# Substitutions in an antibody Fv against a bacterial DUF4160 domain-containing protein

Target sequence: MPTVLRFRGYRFHFYSDEGTEPPHIHIRCAEGECKFWLDPIALANNRGIPPHQVRVIERLVFAHQDLLWEKFNEFRHD

Starting Fv: VH: QVQLQQSGPRLVRPSQTLSLTCAISGDSISSRAVTWSWIRQSPSRGLEWLGRTYYLSSWLNDYAVSVKSRITVNPDTSRNQFTLQLNSVTPEDTALYYCARAKVDRGGWPFDYWGQGTLVTVSS VL: QSALTQPASVSGSPGQSITISCTGTSSDGGNLLYVTWYQQHPDKAPKVLLYYENKRASGVSSRFSGSKSGNTASLTISGLQAEDQADYHCSSRATIRTAVFGGGTKLTVL

Here is the predicted structure of the unmutated complex.
């Protein structure tokens, strides 16, 4: 499970065996984990993260969108 | 069935603002996982993606570098439509303008629905 | 100049196969990502043929196929028909926020 970024207790990562899904990122923290699509940015699923934290994570995904997309493409196409 | 209907002036003077409207039926401008773009076509440059608007937690825009200093794309949720404004036009902005929807699929931007096109001429 | 290079024109006879190329022009090694192919008949808007290099859009004939190797994507049209005479465009993602098109290829069916 490659980690792309750690920021303020959030771990942004991929799972190794994901197929041909659209660009996305998984986020894990103490409260749980969620998944975001990268283009357009949208919550895909959420397990245990409170709504206010989901909004914080959404802003972080937006702030790092270019990096996350580049790393996704490196991971999936190499 | 999704349909995009364009309207707006077809002749614009140099230095003025080019304004076009795209009305959407069969879909909502606020639909998740879709984006709304303007694309133009000219003999010298072919197809050129100009910019988009889409909704996340607020309305967002992305613009092509070549026009980002002059372009605005605005949603109008009450009329289910979106507009293009391109400022300070020159004759090089003469082109056939399209609006289009993209539904992201496997990371691509397949533009699956297009307006009918509006030929805009910029001349004095 | 377009970020993606296509031949200006190609031609073929009915029943033959032809291939149209789309090549990235970036000095970074031509990063073609998420290639989409469009067909455009005169006076009509473009129509999606293939996306993600080789996935056919709904209702598109299996005569259209696509591939990508390195910085070059290819559209292959087998069993050419008169109706295939059109302009063909490729597109790619320049960044997460932007897309670019090739210059277009005019296909003539002789």
């Amino acid at each position: 499970m490659p980690t792309v970024l750690r920021f303020r207790g959030y771990r942004f990562h991929f799972y190794s065996d994901e197929g041909t899904e659209p660009p996305h990122i998984h986020i894990r923290c103490a409260e749980g984990e969620c998944k975001f699509w990268l283009d357009p940015i949208a919550l895909a699923n959420n397990r245990g993260i409170p709504p206010h934290q989901v909004r914080v994570i959404e802003r972080l995904v937006f702030a790092h969108q270019d990096l996350l997309w580049e790393k996704f493409n490196e991971f999936r196409h190499d | 069935q999704v349909q995009l209907q364009q309207s707006g002036p077809r002749l614009v003077r140099p230095s003025q603002t080019l304004s076009l409207t795209c009305a959407i039926s069969g879909d909502s401008i606020s639909s998740r996982a879709v984006t709304w773009s303007w694309i133009r076509q000219s003999p010298s440059r072919g197809l050129e993606w100009l910019g988009r608007t889409y909704y996340l937690s607020s309305w967002l825009n992305d613009y092509a570098v070549s026009v980002k200093s002059r372009i605005t794309v605005n949603p109008d949720t009450s009329r289910n439509q979106f507009t293009l404004q391109l400022n300070s036009v020159t004759p090089e902005d003469t082109a056939l303008y399209y609006c289009a929807r993209a539904k992201v699929d496997r990371g691509g931007w397949p533009f699956d629905y297009w307006g009918q096109g509006t030929l805009v001429t910029v001349s004095s | 100049q377009s970020a993606l290079t296509q031949p200006a024109s190609v031609s073929g006879s009915p029943g033959q196969s032809i291939t149209i190329s789309c090549t990235g022009t970036s000095s970074d090694g031509g990063n073609l990502l998420y290639v989409t192919w469009y067909q455009q008949h005169p006076d009509k808007a473009p129509k999606v043929l293939l996306y993600y290099e080789n996935k056919r859009a709904s209702g598109v004939s299996s005569r259209f196929s696509g591939s990508k190797s390195g910085n070059t994507a290819s559209l292959t049209i087998s069993g050419l028909q008169a109706e295939d005479q059109a302009d063909y465009h490729c597109s790619s993602r320049a960044t997460i926020r932007t897309a670019v098109f090739g210059g277009g290829t005019k296909l003539t069916v002789l």

The site centres on the target loop carrying Asp39, Pro40 and Ile41, and on a helical surface running from Glu58 to Asn73. In the starting design, the heavy chain (HC) covers Pro40, Ile41, Glu58 and Phe62, while the light chain (LC) meets Gln65, Asp66, Trp69 and Asn73. Both chains reach Asp39.

All structures here are computed, and every effect on binding is a prediction rather than a measurement. Antibody residues are marked HC or LC and numbered sequentially along each chain. Each round makes a substitution in the baseline, the best design so far.

## 1. Leucine in place of LC Arg97

Predicted binding is weaker with leucine at this CDR-L3 position. The arginine forms a hydrogen bond with target Gln65 and a salt bridge with Asp66. A leucine side chain can make neither, which may explain why the variant cannot be placed reliably on the target. The baseline stays.

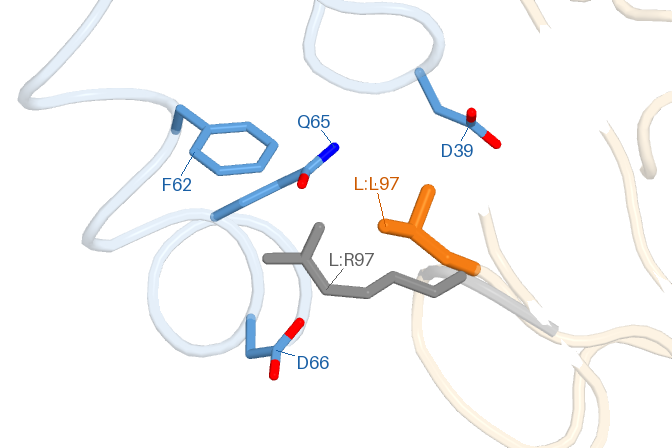
Leucine (orange) in place of LC Arg97 (gray), with the variant laid onto the earlier pose and target Asp39, Phe62, Gln65 and Asp66 in blue. Throughout, dashed lines are the polar contacts of just the one model drawn; some don't hold up in repeat predictions, and the text doesn't count them.

## 2. Aspartate in place of HC Leu60

This CDR-H2 substitution has a negative predicted effect and is dropped. Leucine rests against target Phe62, whereas the aspartate variant has no well-defined binding position. A carboxylate is probably a poor neighbour for an aromatic ring on an already acidic surface.

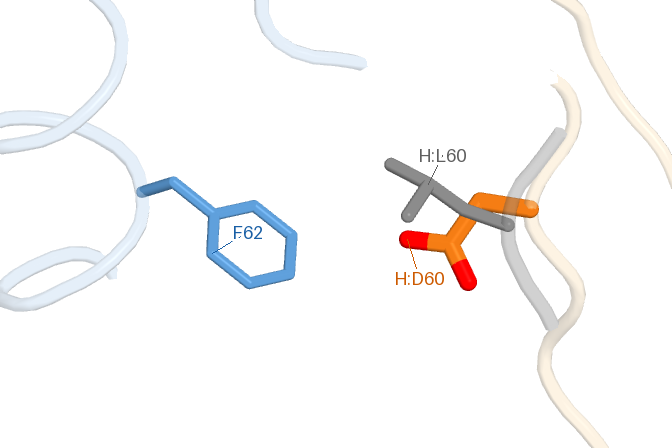
Aspartate in place of HC Leu60, with target Phe62.

## 3. Threonine in place of LC Ile96

Threonine in CDR-L3 weakens predicted binding, so isoleucine stays. The isoleucine lies between loop and helix, against target Asp39, Gln65, Asp66 and Trp69. With threonine the modelled complex is uncertain, perhaps because a smaller, more polar side chain fills that space poorly.

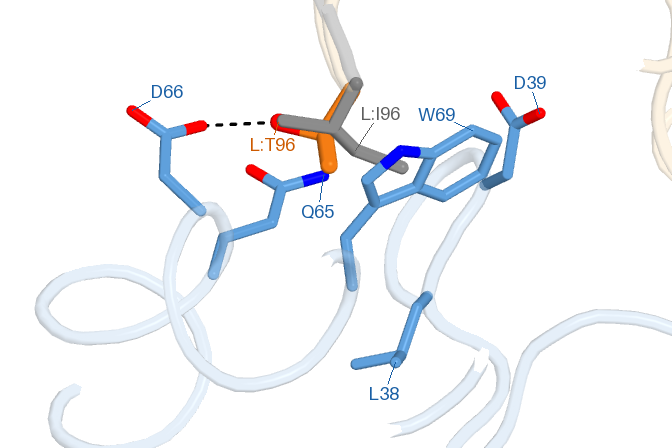
Threonine in place of LC Ile96, with target Leu38, Asp39, Gln65, Asp66 and Trp69.

## 4. Glycine in place of LC Tyr52

The predicted effect is neutral, and the baseline is kept. This CDR-L2 tyrosine only grazes target Arg76, and glycine makes no consistent contact. The ring appears to contribute little in this design.

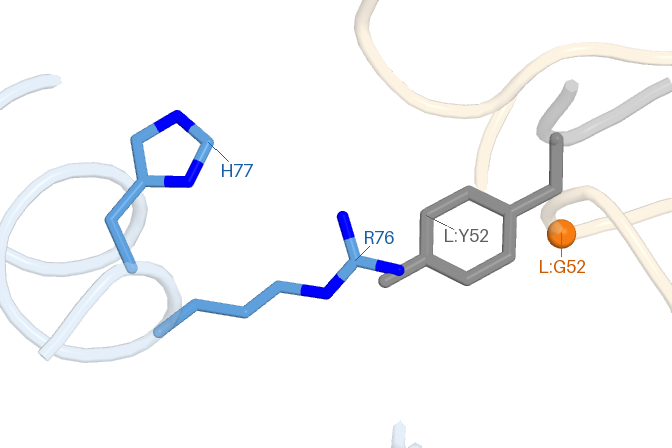
Glycine in place of LC Tyr52, with target Arg76 and His77.

## 5. Arginine in place of LC Tyr52

Arginine leaves predicted binding about the same and is not carried forward. A marginal contact with target Arg76 gives way to equally marginal ones with Thr20 and Pro22. Elsewhere, target Asp39 loses its salt bridge to HC Arg52 and its packing against HC Trp109, without an evident net cost.

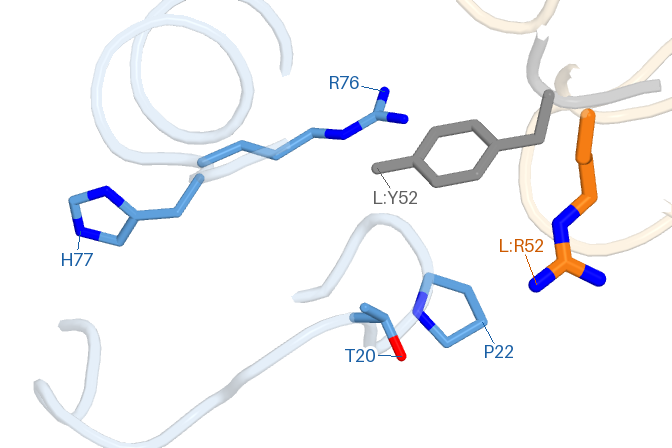
Arginine in place of LC Tyr52, with target Thr20, Pro22, Arg76 and His77.

## 6. Proline in place of LC Ile96

With proline, predicted binding is weaker than the baseline's, and isoleucine is retained. Its packing between target Asp39 and the helix gives way to an unresolved interface. Proline has a shorter reach and restricts the backbone, either of which could spoil the fit of CDR-L3.

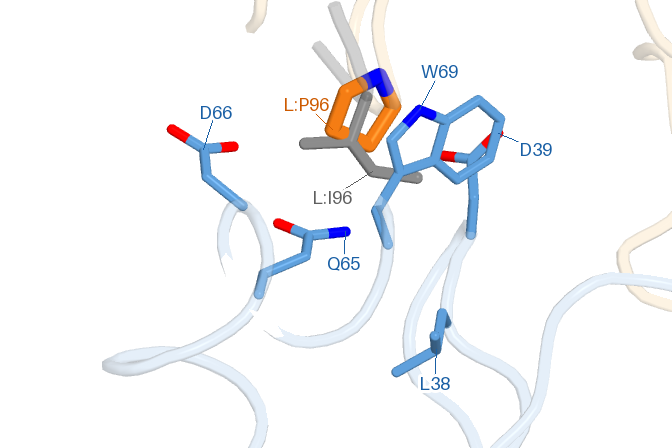
Proline in place of LC Ile96, with target Leu38, Asp39, Gln65, Asp66 and Trp69.

## 7. Tyrosine in place of LC Ile96

The predicted effect of tyrosine is negative, leaving the baseline unchanged. No dependable arrangement emerges, and the ring may be too bulky for the space isoleucine occupies beside target Trp69. Together with threonine and proline, this suggests that size, shape and nonpolar character all matter here.

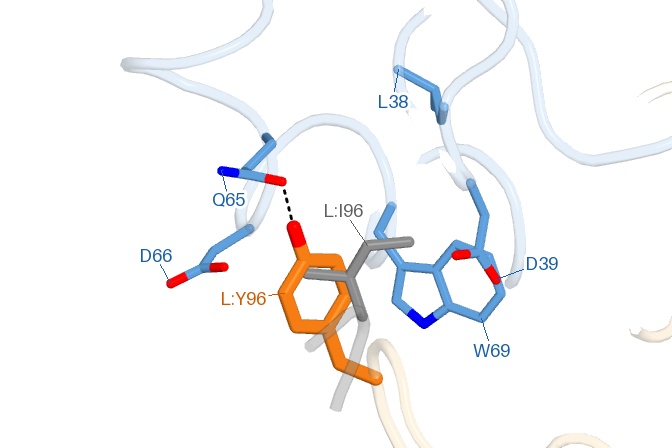
Tyrosine in place of LC Ile96, with target Leu38, Asp39, Gln65, Asp66 and Trp69.

## 8. Valine in place of HC Leu56

Predicted binding is essentially unchanged by valine in CDR-H2. Leucine sits against target Ile41 and Glu58, while the shorter valine just brushes Pro40 and Ile41. The position seems to tolerate some loss of packing, but the baseline keeps leucine.

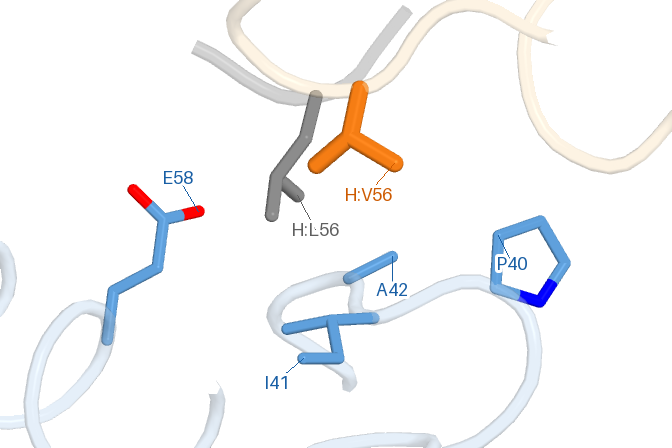
Valine in place of HC Leu56, with target Pro40, Ile41, Ala42 and Glu58.

## 9. Lysine in place of HC Trp109

Predicted binding is far stronger with this CDR-H3 lysine, and the variant becomes the baseline. Tryptophan packs against target Asp39 and hydrogen-bonds to it, yet lysine has no persistent target contact. The gains appear at HC Arg106, which now packs against target Glu21 and forms a salt bridge with it, although it also approaches the like-charged target Lys35.

Removing the bulky ring may let CDR-H3 settle differently, and added positive charge may suit this acidic site. The lysine's own contacts do not explain the gain.

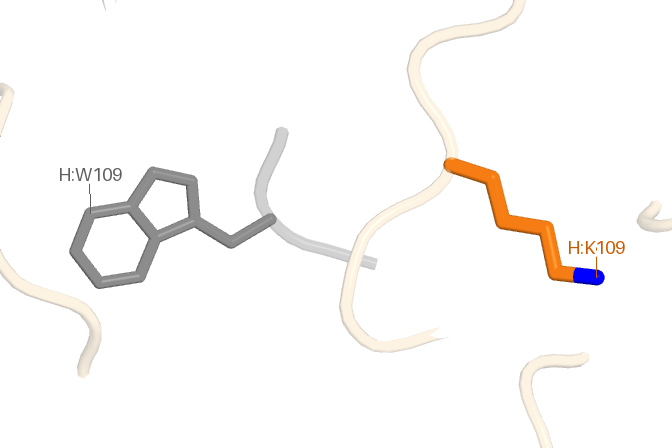
Lysine in place of HC Trp109, with the old binder laid onto the new pose and no target residue close enough to draw.

## 10. Glutamine in place of LC Arg93

This CDR-L3 substitution has a positive predicted effect and joins the baseline. Arginine forms a salt bridge with target Asp39, whereas glutamine only skims Trp69. HC Lys109 now makes its own salt bridge to Asp39 and a hydrogen bond to that residue's backbone, and LC Tyr52 bonds to the backbone of target Glu21.

Some packing is lost: HC Leu60 on target Phe62, HC Val104 on target Asp39, and LC Ile96 on target Leu38. One reading is that arginine and lysine compete for Asp39, and a neutral glutamine makes way for the better-placed partner.

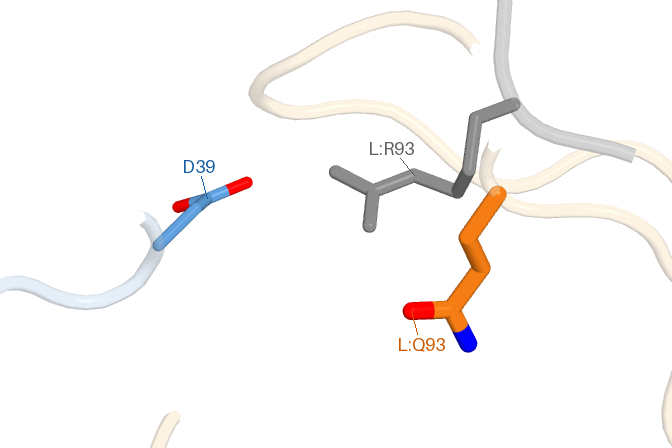
Glutamine in place of LC Arg93, with target Asp39.

## 11. Phenylalanine in place of HC Leu56

Phenylalanine makes predicted binding far weaker and is not kept. Both side chains lie against target Ile41, Glu58 and Phe62, so the contacts do not account for the drop. Since valine is tolerated in an earlier baseline, the larger, rigid ring may be harder to accommodate.

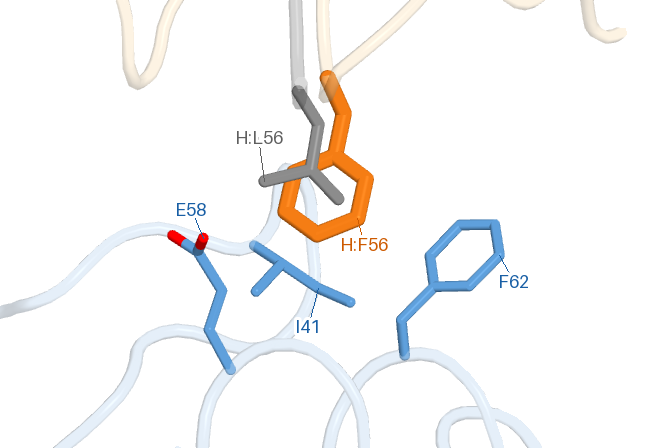
Phenylalanine in place of HC Leu56, with target Ile41, Glu58 and Phe62.

## 12. Asparagine in place of LC Arg97

The predicted effect is strongly negative, so arginine remains. In the baseline its backbone hydrogen-bonds to target Asp39, in addition to the bonds with Gln65 and Asp66. The asparagine variant finds no convincing position on the target. Although polar, asparagine is short and uncharged, and probably cannot maintain the link to the helix.

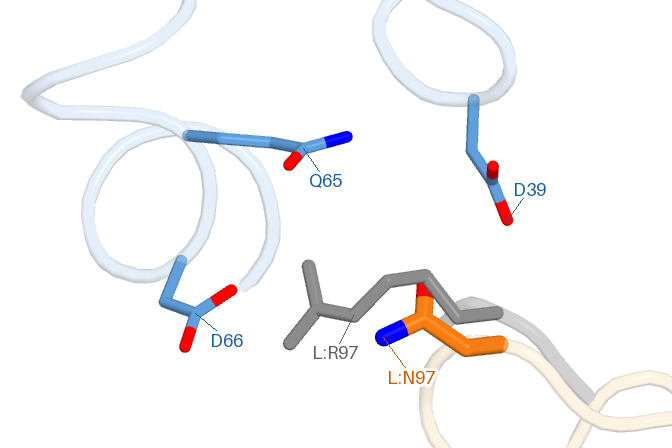
Asparagine in place of LC Arg97, with the variant laid onto the earlier pose beside target Asp39, Gln65 and Asp66.

## 13. Threonine in place of HC Val34

Threonine in CDR-H1 gives stronger predicted binding and is carried forward. Old and new residues alike make only glancing contact with target Pro40, which leaves the improvement unexplained. Exchanging a methyl for a hydroxyl preserves the branched shape and might favor the loop's conformation or its exposure to water.

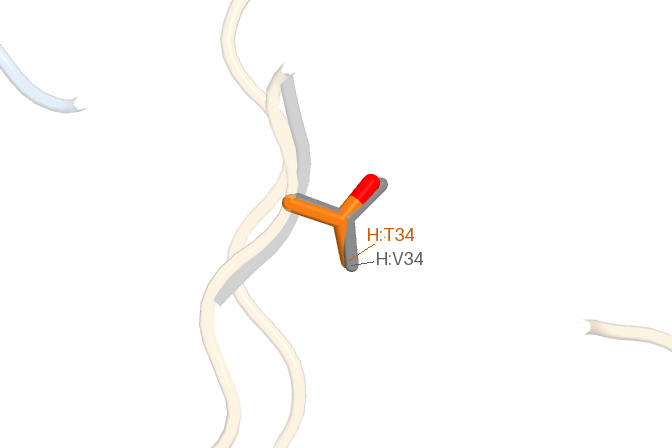
Threonine in place of HC Val34, with no target residue close enough to draw.

## 14. Leucine in place of HC Arg106

Predicted binding weakens with this CDR-H3 substitution, and the baseline stands. Leucine packs against target Glu21 and Trp37 just as arginine does. New packing appears between HC Leu60 and target Phe62 and between LC Tyr34 and target Trp69, but HC Lys109 loses its hydrogen bond to the target Asp39 backbone. That loss, along with the removal of positive charge near Glu21, may outweigh the gains.

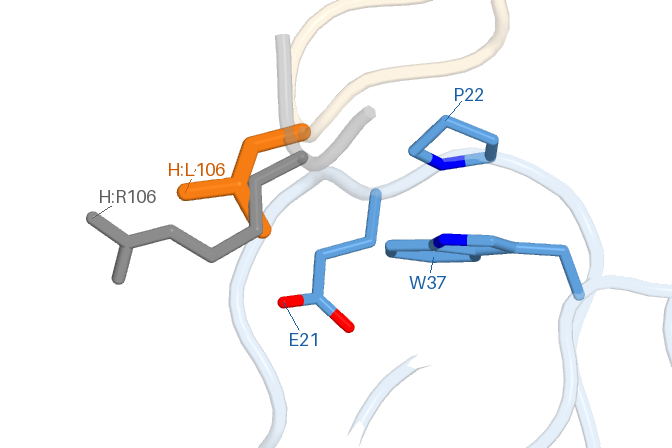
Leucine in place of HC Arg106, with target Glu21, Pro22 and Trp37.

## 15. Glutamate in place of LC Arg97

Glutamate has a large negative predicted effect and is discarded. The arginine's bonds to target Asp39, Gln65 and Asp66 disappear, glutamate holds no stable contact, and the Fv binds in a different pose. Repulsion from Asp66 is a plausible contributor, beyond the loss of positive charge shared with leucine and asparagine.

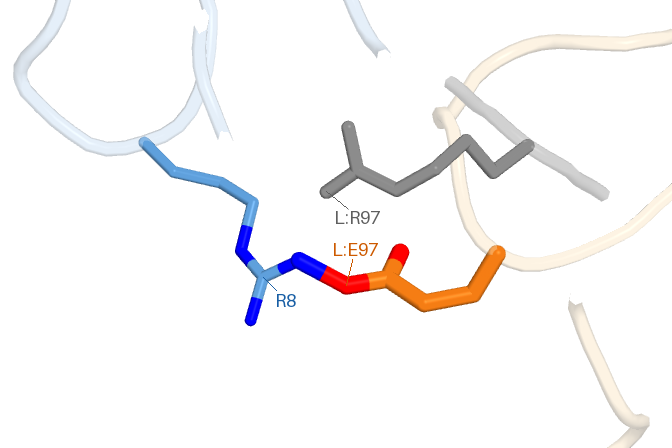
Glutamate in place of LC Arg97, with the old binder laid onto the new pose and target Arg8 drawn.

## 16. Asparagine in place of HC Asp105

Predicted binding is much weaker with asparagine at this CDR-H3 position, so aspartate stays. The aspartate only lightly touches target Pro22 and Trp37, yet the variant's placement becomes unreliable. Such slight contacts do not explain the loss, though the charge might help organize a loop that also carries HC Arg106 and HC Lys109.

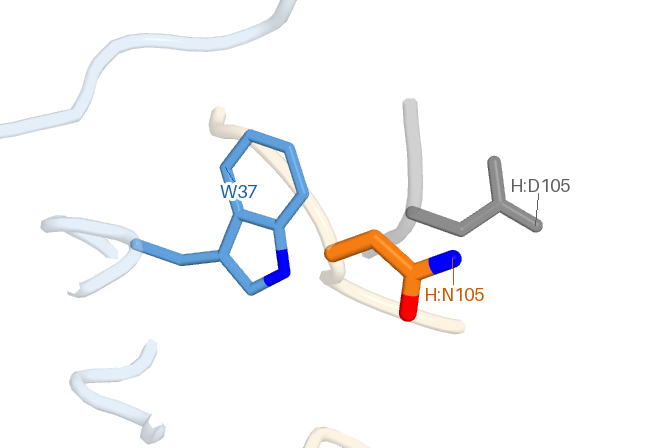
Asparagine in place of HC Asp105, with the variant laid onto the earlier pose beside target Trp37.

## The best design and what the target favors

The best design is the baseline from round 13, with predicted binding far stronger than at the start. It carries threonine in place of HC Val34, lysine in place of HC Trp109 and glutamine in place of LC Arg93.

Final Fv: VH: QVQLQQSGPRLVRPSQTLSLTCAISGDSISSRATTWSWIRQSPSRGLEWLGRTYYLSSWLNDYAVSVKSRITVNPDTSRNQFTLQLNSVTPEDTALYYCARAKVDRGGKPFDYWGQGTLVTVSS VL: QSALTQPASVSGSPGQSITISCTGTSSDGGNLLYVTWYQQHPDKAPKVLLYYENKRASGVSSRFSGSKSGNTASLTISGLQAEDQADYHCSSQATIRTAVFGGGTKLTVL

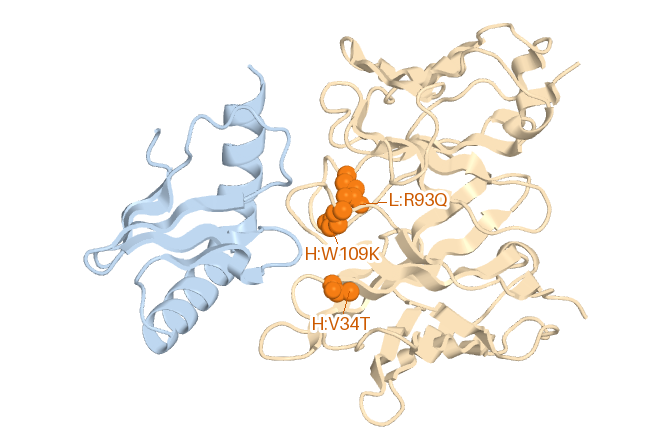
The final complex, with the target in pale blue, the binder in pale orange and side chains that differ from the start as orange spheres.

The predictions favor long, positive side chains facing the target's acidic residues: LC Arg97 at Asp66, HC Arg52 and HC Lys109 at Asp39, and HC Arg106 against Glu21. Placement matters, since neutral glutamine is preferred to arginine at LC position 93 once the lysine is present.

Modelled packing comes from LC Ile96 between target Asp39 and Trp69, from a modest aliphatic residue at HC position 56 near target Ile41, and from HC Thr35, Tyr54 and Val104 around target Pro40. HC Thr34 and HC Asp105 are favored despite little direct contact, while LC position 52 is tolerant in the starting design.

The predictions argue against removing the charge at LC Arg97, HC Arg106 or HC Asp105, reshaping LC Ile96, or introducing aspartate at HC position 60 or phenylalanine at HC position 56.